The binder, an antibody Fv, covers a patch of strands and adjoining loops on a PemK/MazF family toxin from a type II toxin-antitoxin system. This surface mixes aromatic and aliphatic side chains with polar and charged ones.

Target sequence: MFSDKRRGDIWWMVDTHRKPADTCLIRGDRPVIVVSSDSANQTGNTVTVVPMTSSPARLARGDGYCDNVLLLGYGEPSMALPRQVHGADRADLQQYLGHLTDADMRRLDAALQSALGL

Starting design: VH: QVQLQQPGAELVQPGTSVRLSCKASGYNFDLFSMHWVKQRPGQGLEWIGEINVYNGQVNYNEKFKTKATLTVDKSSSTAYMQLSSLTSEDSAVYYCTRASLGTMSFAYWGQGTLVTVSA VL: DIQMTQSPASLSASVGETVTITCRASGNISGGLAWYQQKQGKSPQLLVYNEHEDSDGVPSRFSGSESGTQYSLKINSLQPEDFGSYYCQHYENFTYTFGSGTKLELK

Co-folded model of the target and the binder:
Amino acid sequence: MFSDKRRGDIWWMVDTHRKPADTCLIRGDRPVIVVSSDSANQTGNTVTVVPMTSSPARLARGDGYCDNVLLLGYGEPSMALPRQVHGADRADLQQYLGHLTDADMRRLDAALQSALGL
Amino acid sequence: QVQLQQPGAELVQPGTSVRLSCKASGYNFDLFSMHWVKQRPGQGLEWIGEINVYNGQVNYNEKFKTKATLTVDKSSSTAYMQLSSLTSEDSAVYYCTRASLGTMSFAYWGQGTLVTVSA
Amino acid sequence: DIQMTQSPASLSASVGETVTITCRASGNISGGLAWYQQKQGKSPQLLVYNEHEDSDGVPSRFSGSESGTQYSLKINSLQPEDFGSYYCQHYENFTYTFGSGTKLELK
Repeated sequence: MFSDKRRGDIWWMVDTHRKPADTCLIRGDRPVIVVSSDSANQTGNTVTVVPMTSSPARLARGDGYCDNVLLLGYGEPSMALPRQVHGADRADLQQYLGHLTDADMRRLDAALQSALGL
Repeated sequence: QVQLQQPGAELVQPGTSVRLSCKASGYNFDLFSMHWVKQRPGQGLEWIGEINVYNGQVNYNEKFKTKATLTVDKSSSTAYMQLSSLTSEDSAVYYCTRASLGTMSFAYWGQGTLVTVSA
Repeated sequence: DIQMTQSPASLSASVGETVTITCRASGNISGGLAWYQQKQGKSPQLLVYNEHEDSDGVPSRFSGSESGTQYSLKINSLQPEDFGSYYCQHYENFTYTFGSGTKLELK
């Protein structure tokens, strides 16, 4: 089903939980990577996501957190921020954008394990 | 570096079908949706639909679901749109386009194919 | 279905002027809104997405705003390259909707 959220998908997420301007968390509508299992995504009203950024400042730093995952080969550079993994309402993932390569999913899996102490 | 290459023009007869092509380069074609947009001369833009190249699923604007058929050939990194039962209302420029990862918006466009349905 | 009506349909202005183009939704929308510029004979080009903290593709003289169901694109100090057609675009429920368009012409 086109509306299915699958692990490794990149979706545009509408940010329904406005954060203060001085937050250290990434905020606003943005692309996210679905990292919850396909079985959980099929049966739940929430999904677990990792936000992405294309911010030049973050990309230029290379990045300041060892867990961040630089994403290349998508026609534009981007970076996954696994330390900011969070739950999201399924309905807030509104536009399918694409899917990570298997290699990048493996890098993200390793980065999540590191970020979460697993 | 993302490039979407379309032929410049197609001249076709009413009642026939035409298949438009969009060859992608500069990114992994298999991982992204491809979108199609219609623009009649001197008029605005209409979204036709999208094909999820990764899994092959298609999402159509209801207005076009019996007019357009979206397919892909992964081996050639090419998306196709077939327009059926052509009439003068189908004379337009047709663009292929891909969303940016940095925004939800269409950042990469082909140059468009002008379809002219002769009377 | 949500319709997006742009106003004005056409606008004449001089280089250096500040202009505002609006796009009104027929009902409440929850998704973002984008603006595109299209010059004569060319493909549309993404111009600006709504207020977006991490976006850096937005030229400084272009700014977006919203009030209720009305979305505005303001262009400060028009340059010669700014003349052309402008379209808003909204995405919701797997459907993309473009506004009716505004043609910005040099006076």

All structures and outcomes here are computed rather than measured, so real binding may differ. Binder residues are marked VH or VL, and unmarked residues belong to the target. Numbering is sequential along each chain. Each candidate is compared with the reference, the best design so far, which is initially the starting design.

## Candidate 1

Q: What does leucine in place of VH Ser33, in CDR-H1, do?

A: Predicted binding is essentially unchanged, and the reference stays. Either side chain rests against Tyr96. Elsewhere, CDR-H2 loses contacts with Phe2, while new ones form with Gln95 and Met1.

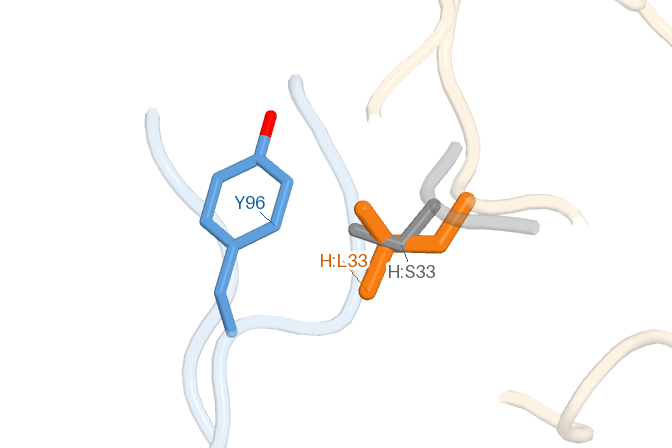
Leucine (orange) in place of VH Ser33 (gray), with the target's Tyr96 (blue). These views use one predicted model apiece and draw its polar contacts as dashes; the text follows the consensus of the predictions, so the two can differ.

## Candidate 2

Q: How does lysine in place of VL Glu53, in CDR-L2, fare?

A: It is predicted to be neutral and is not kept. Neither residue touches the target consistently, which may be why reversing the charge matters little.

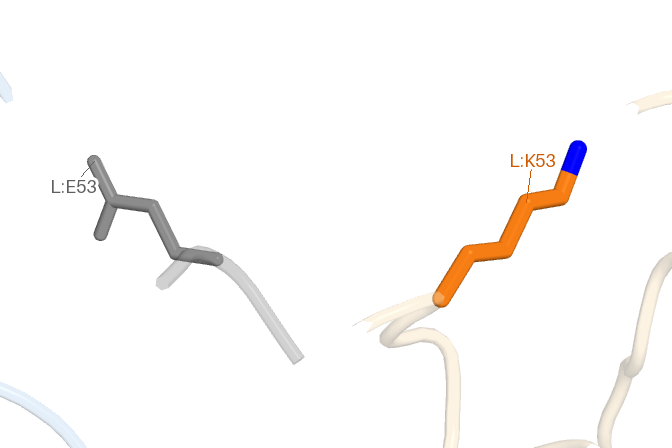
Lysine in place of VL Glu53, with the old binder overlaid on the new pose and no target residue close enough to draw.

## Candidate 3

Q: What about aspartate in place of VH Leu101, in CDR-H3, with glycine in place of framework VL Tyr49?

A: The pair is computed to be strongly unfavorable and is dropped. In the reference, the leucine nestles against Ile10, Tyr74 and Glu76, while the tyrosine has no stable contact. The candidate cannot be placed reliably. A carboxylate plausibly suits this greasy, acidic spot poorly, but either edit could be responsible.

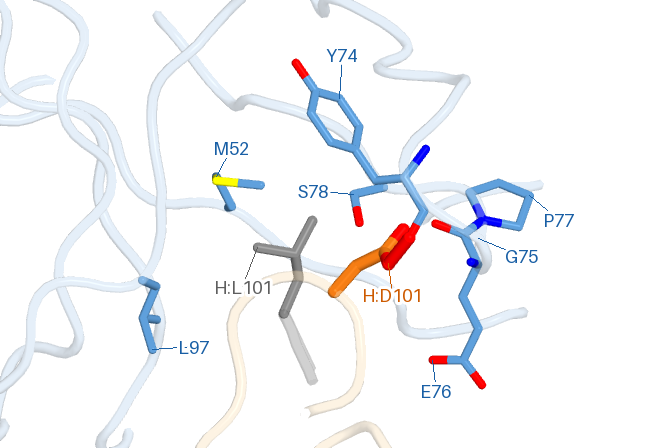
Aspartate in place of VH Leu101, with Met52, Tyr74, Glu76 and Leu97.

## Candidate 4

Q: What follows from valine in place of VH Tyr108 (CDR-H3) and alanine in place of VL Phe94 (CDR-L3)?

A: Predicted binding is greatly reduced, so neither is kept. The edits remove a hydrogen-bond partner for Glu76 and a ring lying against Phe2 and Trp11. The resulting pose is uncertain, and the two effects cannot be separated.

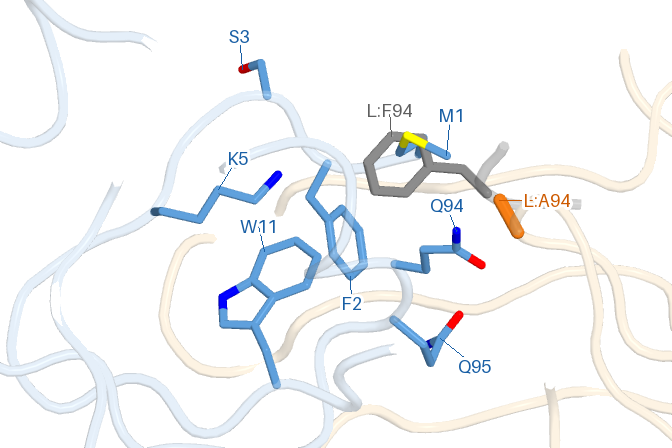
Alanine in place of VL Phe94, with Phe2, Trp11 and Gln94.

## Candidate 5

Q: And histidine in place of VL Phe94 alone?

A: It is about level by the score, and the reference stands. Histidine gives up the packing with Phe2 and Trp11 and only grazes Gln94, suggesting that those contacts are dispensable.

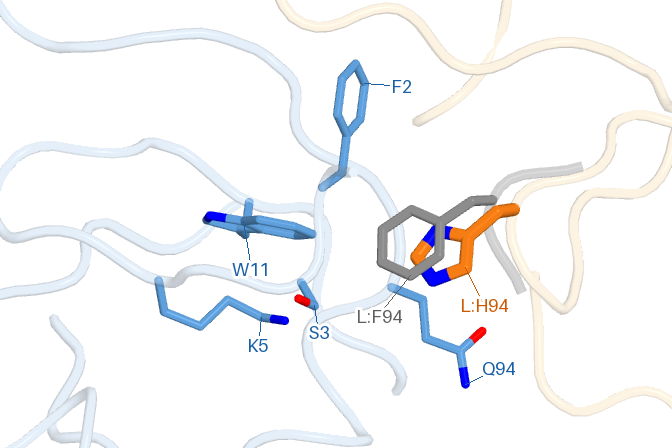
Histidine in place of VL Phe94, with Phe2, Trp11 and Gln94.

## Candidate 6

Q: What does aspartate in place of VH Ser100, in CDR-H3, do?

A: It is expected to hurt and is set aside. Serine hydrogen-bonds to Glu76, which aspartate would probably repel, though there is no dependable pose to confirm this.

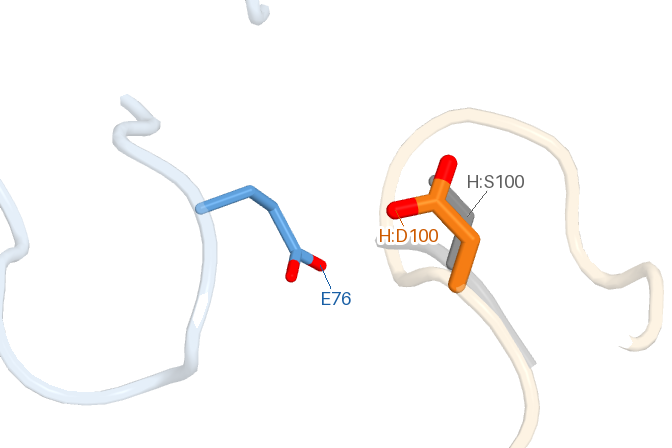
Aspartate in place of VH Ser100, with Glu76.

## Candidate 7

Q: How does arginine in place of VL Gly31, in CDR-L1, fare?

A: Predicted binding is greatly improved, and this becomes the reference. Glycine merely brushes Val14, whereas the long, positive arginine reaches Asp29 and forms a salt bridge, a likely source of the gain. VL Asp54 also gains a hydrogen bond to the backbone of the target's Ser54.

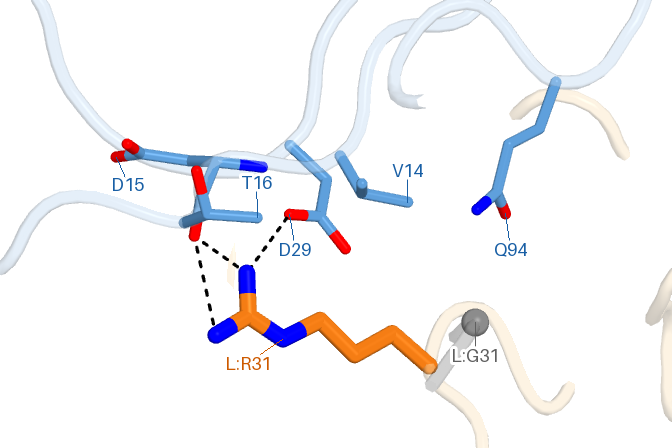
Arginine in place of VL Gly31, with Val14 and Asp29.

## Candidate 8

Q: What about lysine in place of VH Tyr27, in CDR-H1?

A: It is predicted to be highly deleterious and is discarded. Tyrosine leans on Tyr74, but lysine finds no lasting partner. VH Arg98 also loses its hydrogen bond to the Tyr74 backbone, and VH Val2 leaves Gly75, so the ring may help seat this target loop.

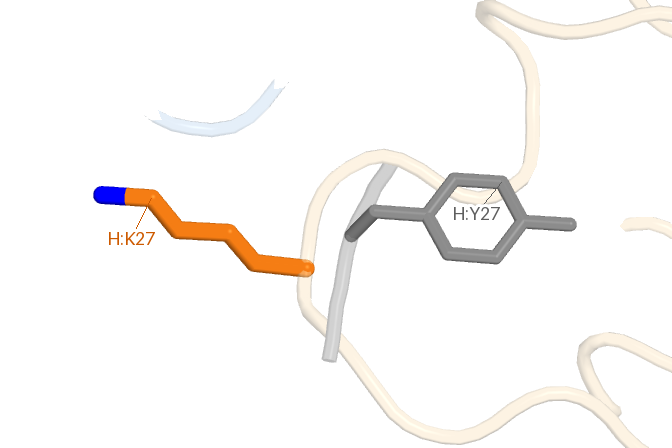
Lysine in place of VH Tyr27, with the old binder overlaid on the new pose and no target residue close enough to draw.

## Candidate 9

Q: What comes of aspartate in place of VH Phe32, also in CDR-H1?

A: It is far inferior by the score, so phenylalanine stays. The ring lies against Tyr74, Leu97 and Gly98. No reliable pose emerges with aspartate, which is probably too small and too charged for this largely nonpolar patch.

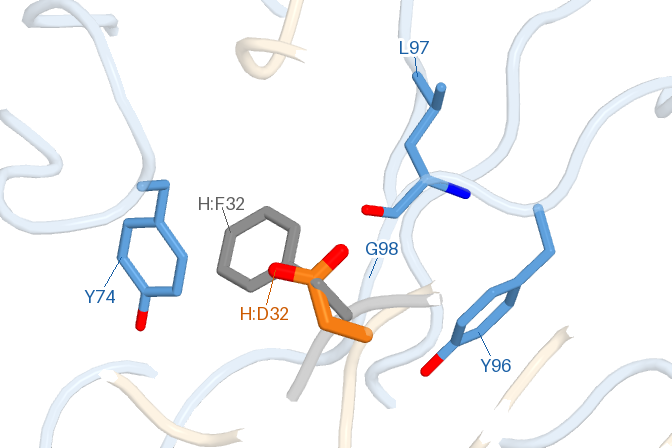
Aspartate in place of VH Phe32, with Tyr74, Leu97 and Gly98.

## Candidate 10

Q: How do tyrosine in place of VH Asn28, in CDR-H1, and alanine in place of VH Leu101 fare together?

A: They are expected to hurt badly and are not kept. Tyrosine adds contacts with Gly73 and Thr101. Alanine keeps the backbone hydrogen bond to Glu76 but no longer reaches Ile10, and VH Met104 loses its backbone bond to Gln95. Lost nonpolar bulk is a possible cause, though neither edit is isolated.

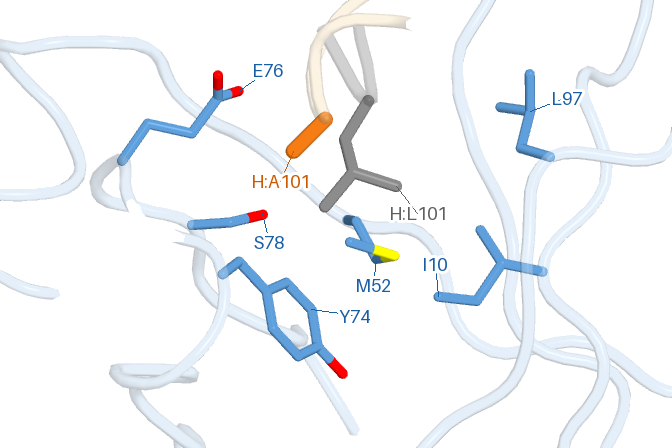
Alanine in place of VH Leu101, with Ile10, Tyr74 and Glu76.

## Candidate 11

Q: What about aspartate in place of VH Ser33, with histidine in place of VH Tyr54 in CDR-H2?

A: The pair is computed to be unfavorable, and the reference stands. Aspartate meets Tyr96 more fully than serine does, but VH Asn52 loses that ring. Histidine still touches His99 without tyrosine's hydrogen bond. Either edit could account for the decline.

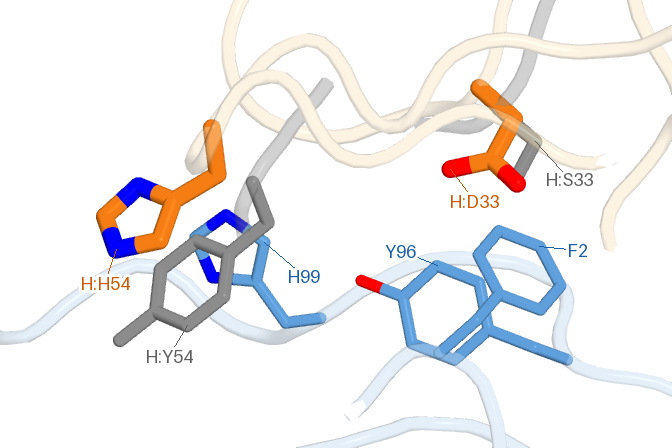
Histidine in place of VH Tyr54 and aspartate in place of VH Ser33, with Phe2, Tyr96 and His99.

## Candidate 12

Q: What does glutamine in place of VH Leu101 do by itself?

A: Predicted binding is sharply reduced, so leucine stays. Glutamine reaches Met52 and hydrogen-bonds to Ser78, but loses Ile10 and the backbone bond to Glu76. The bond from VH Met104 to Gln95 goes too. The site appears to need a bulky nonpolar residue, which also fits the aspartate and alanine candidates.

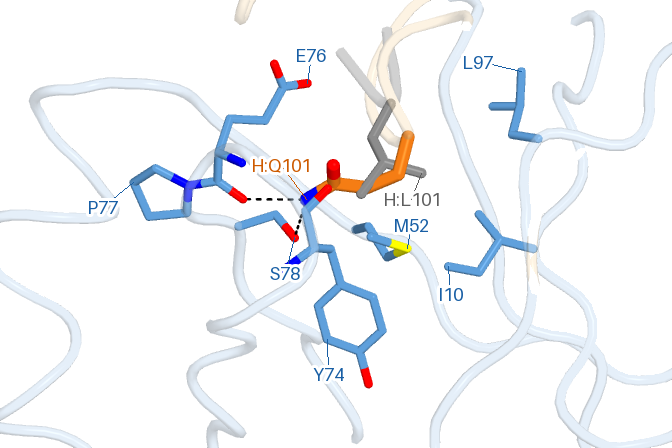
Glutamine in place of VH Leu101, with Ile10, Met52, Glu76 and Ser78.

## Candidate 13

Q: What follows from alanine in place of VH Met104 (CDR-H3) and serine in place of VL Tyr91 (CDR-L3)?

A: The pair is predicted to be beneficial, and both enter the reference. Alanine retains the Trp12 contact and the backbone bond to Gln95, and adds Leu97. Serine gives up tyrosine's hold on Gln94 and scarcely meets Gln95. However, VL Ser30 now hydrogen-bonds to Gln94, and VL Arg31 engages Trp12 and Gln95. The smaller residues may make room for CDR-L1, but neither can be credited alone.

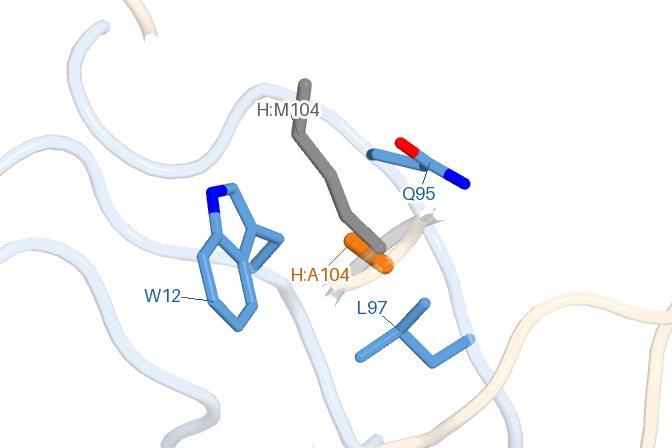
Alanine in place of VH Met104, with Trp12, Gln95 and Leu97.

## Candidate 14

Q: How do isoleucine in place of VH Ser33 and alanine in place of VH Tyr108 fare?

A: They are computed to be very unfavorable and are dropped. Alanine cannot make tyrosine's hydrogen bond to Glu76, and branched isoleucine might crowd Tyr96 and Leu97, which serine only skims. Without a trustworthy pose, both explanations are tentative.

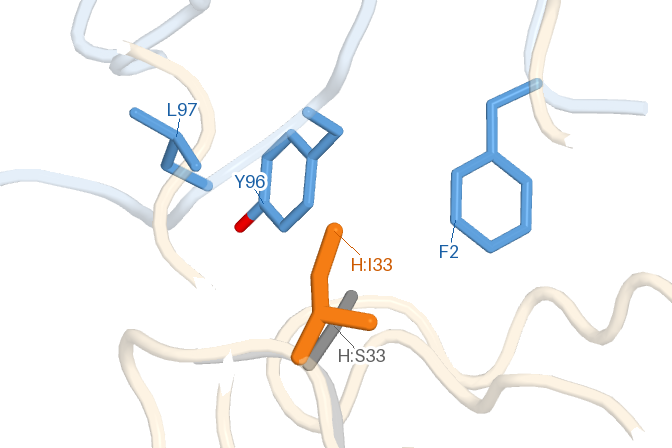
Isoleucine in place of VH Ser33, overlaid on the earlier design's pose, with Phe2, Tyr96 and Leu97.

## Candidate 15

Q: What about phenylalanine in place of VH Asn52, in CDR-H2?

A: It is predicted to be strongly deleterious, so asparagine stays. That compact residue fits against Phe2 and Tyr96, where a phenyl ring may lack room, although the candidate's placement is uncertain.

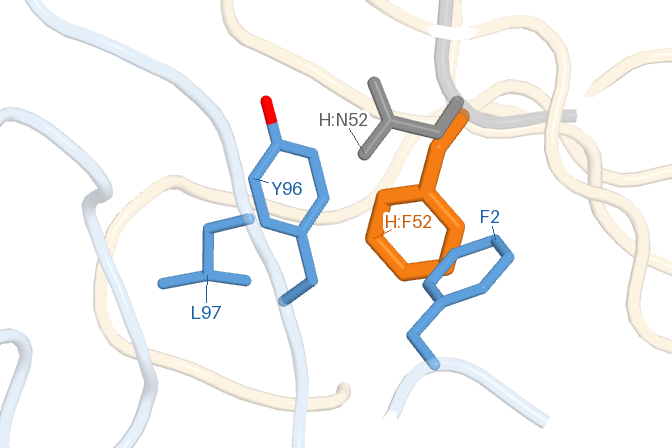
Phenylalanine in place of VH Asn52, overlaid on the earlier design's pose, with Phe2, Tyr96 and Leu97.

## Candidate 16

Q: What does serine in place of VH Gly102, in CDR-H3, do?

A: It is expected to help and joins the reference. Both residues bond to Glu76 through their backbone, so the local contacts do not explain the gain. Farther off, VH Ser33 gains packing with Tyr96 and a backbone hydrogen bond with Leu97, while polar links to His99, Trp12 and Arg58 disappear.

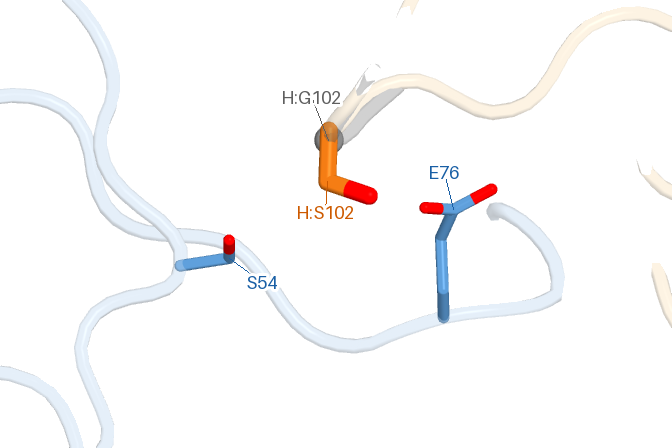
Serine in place of VH Gly102, with Ser54 and Glu76.

## Candidate 17

Q: How does lysine in place of VH Gln57, in CDR-H2, fare?

A: Predicted binding is about unchanged, and the edit is not kept. Glutamine touches Phe2 and hydrogen-bonds to Arg6, whereas lysine sets a positive charge beside that arginine. The contacts do not explain why this costs so little.

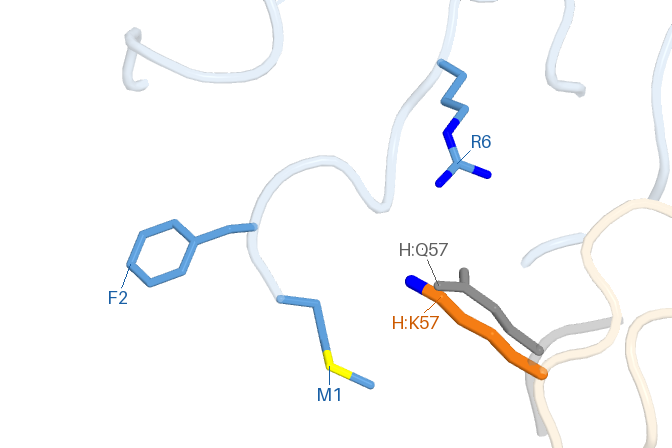
Lysine in place of VH Gln57, with Met1, Phe2 and Arg6.

## What the predictions favor

The best design is far superior to the start by the score, and its interface is modelled with confidence. It carries arginine in place of VL Gly31, serine in place of VL Tyr91, serine in place of VH Gly102 and alanine in place of VH Met104.

Final design: VH: QVQLQQPGAELVQPGTSVRLSCKASGYNFDLFSMHWVKQRPGQGLEWIGEINVYNGQVNYNEKFKTKATLTVDKSSSTAYMQLSSLTSEDSAVYYCTRASLSTASFAYWGQGTLVTVSA VL: DIQMTQSPASLSASVGETVTITCRASGNISRGLAWYQQKQGKSPQLLVYNEHEDSDGVPSRFSGSESGTQYSLKINSLQPEDFGSYYCQHSENFTYTFGSGTKLELK

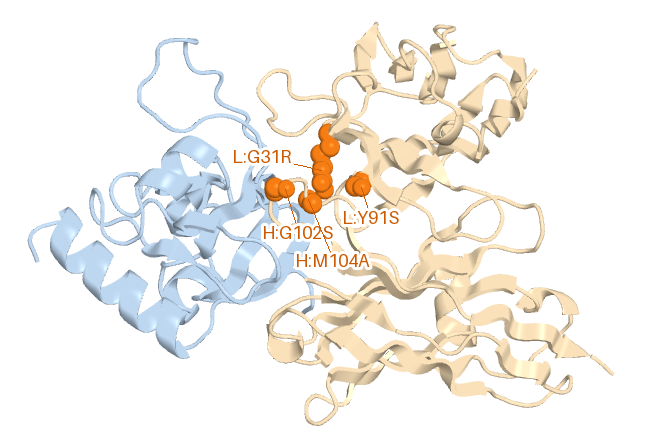
The final complex, with the target pale blue, the binder pale orange and the side chains that differ from the start as orange spheres.

The predictions favor aromatic rings at VH 27 and VH 32 against Tyr74, and leucine at VH 101 against Ile10, Met52 and Leu97. Glu76 is held by VH Arg98, the CDR-H3 backbone and VH Tyr108, although the evidence for keeping that tyrosine comes only from paired edits.

Arginine is favored at VL 31, where it first pairs with Asp29 but finally meets Trp12, Val14 and Gln95. Small residues at VH 104 and VL 91 are favored together, as is serine at VH 102. VH 57, VL 53 and VL 94 each tolerate the single edit tried.

The predictions argue against acidic residues at VH 32 or VH 100, a large ring at VH 52, and trading the packing of VH 27 or VH 101 for a flexible polar side chain.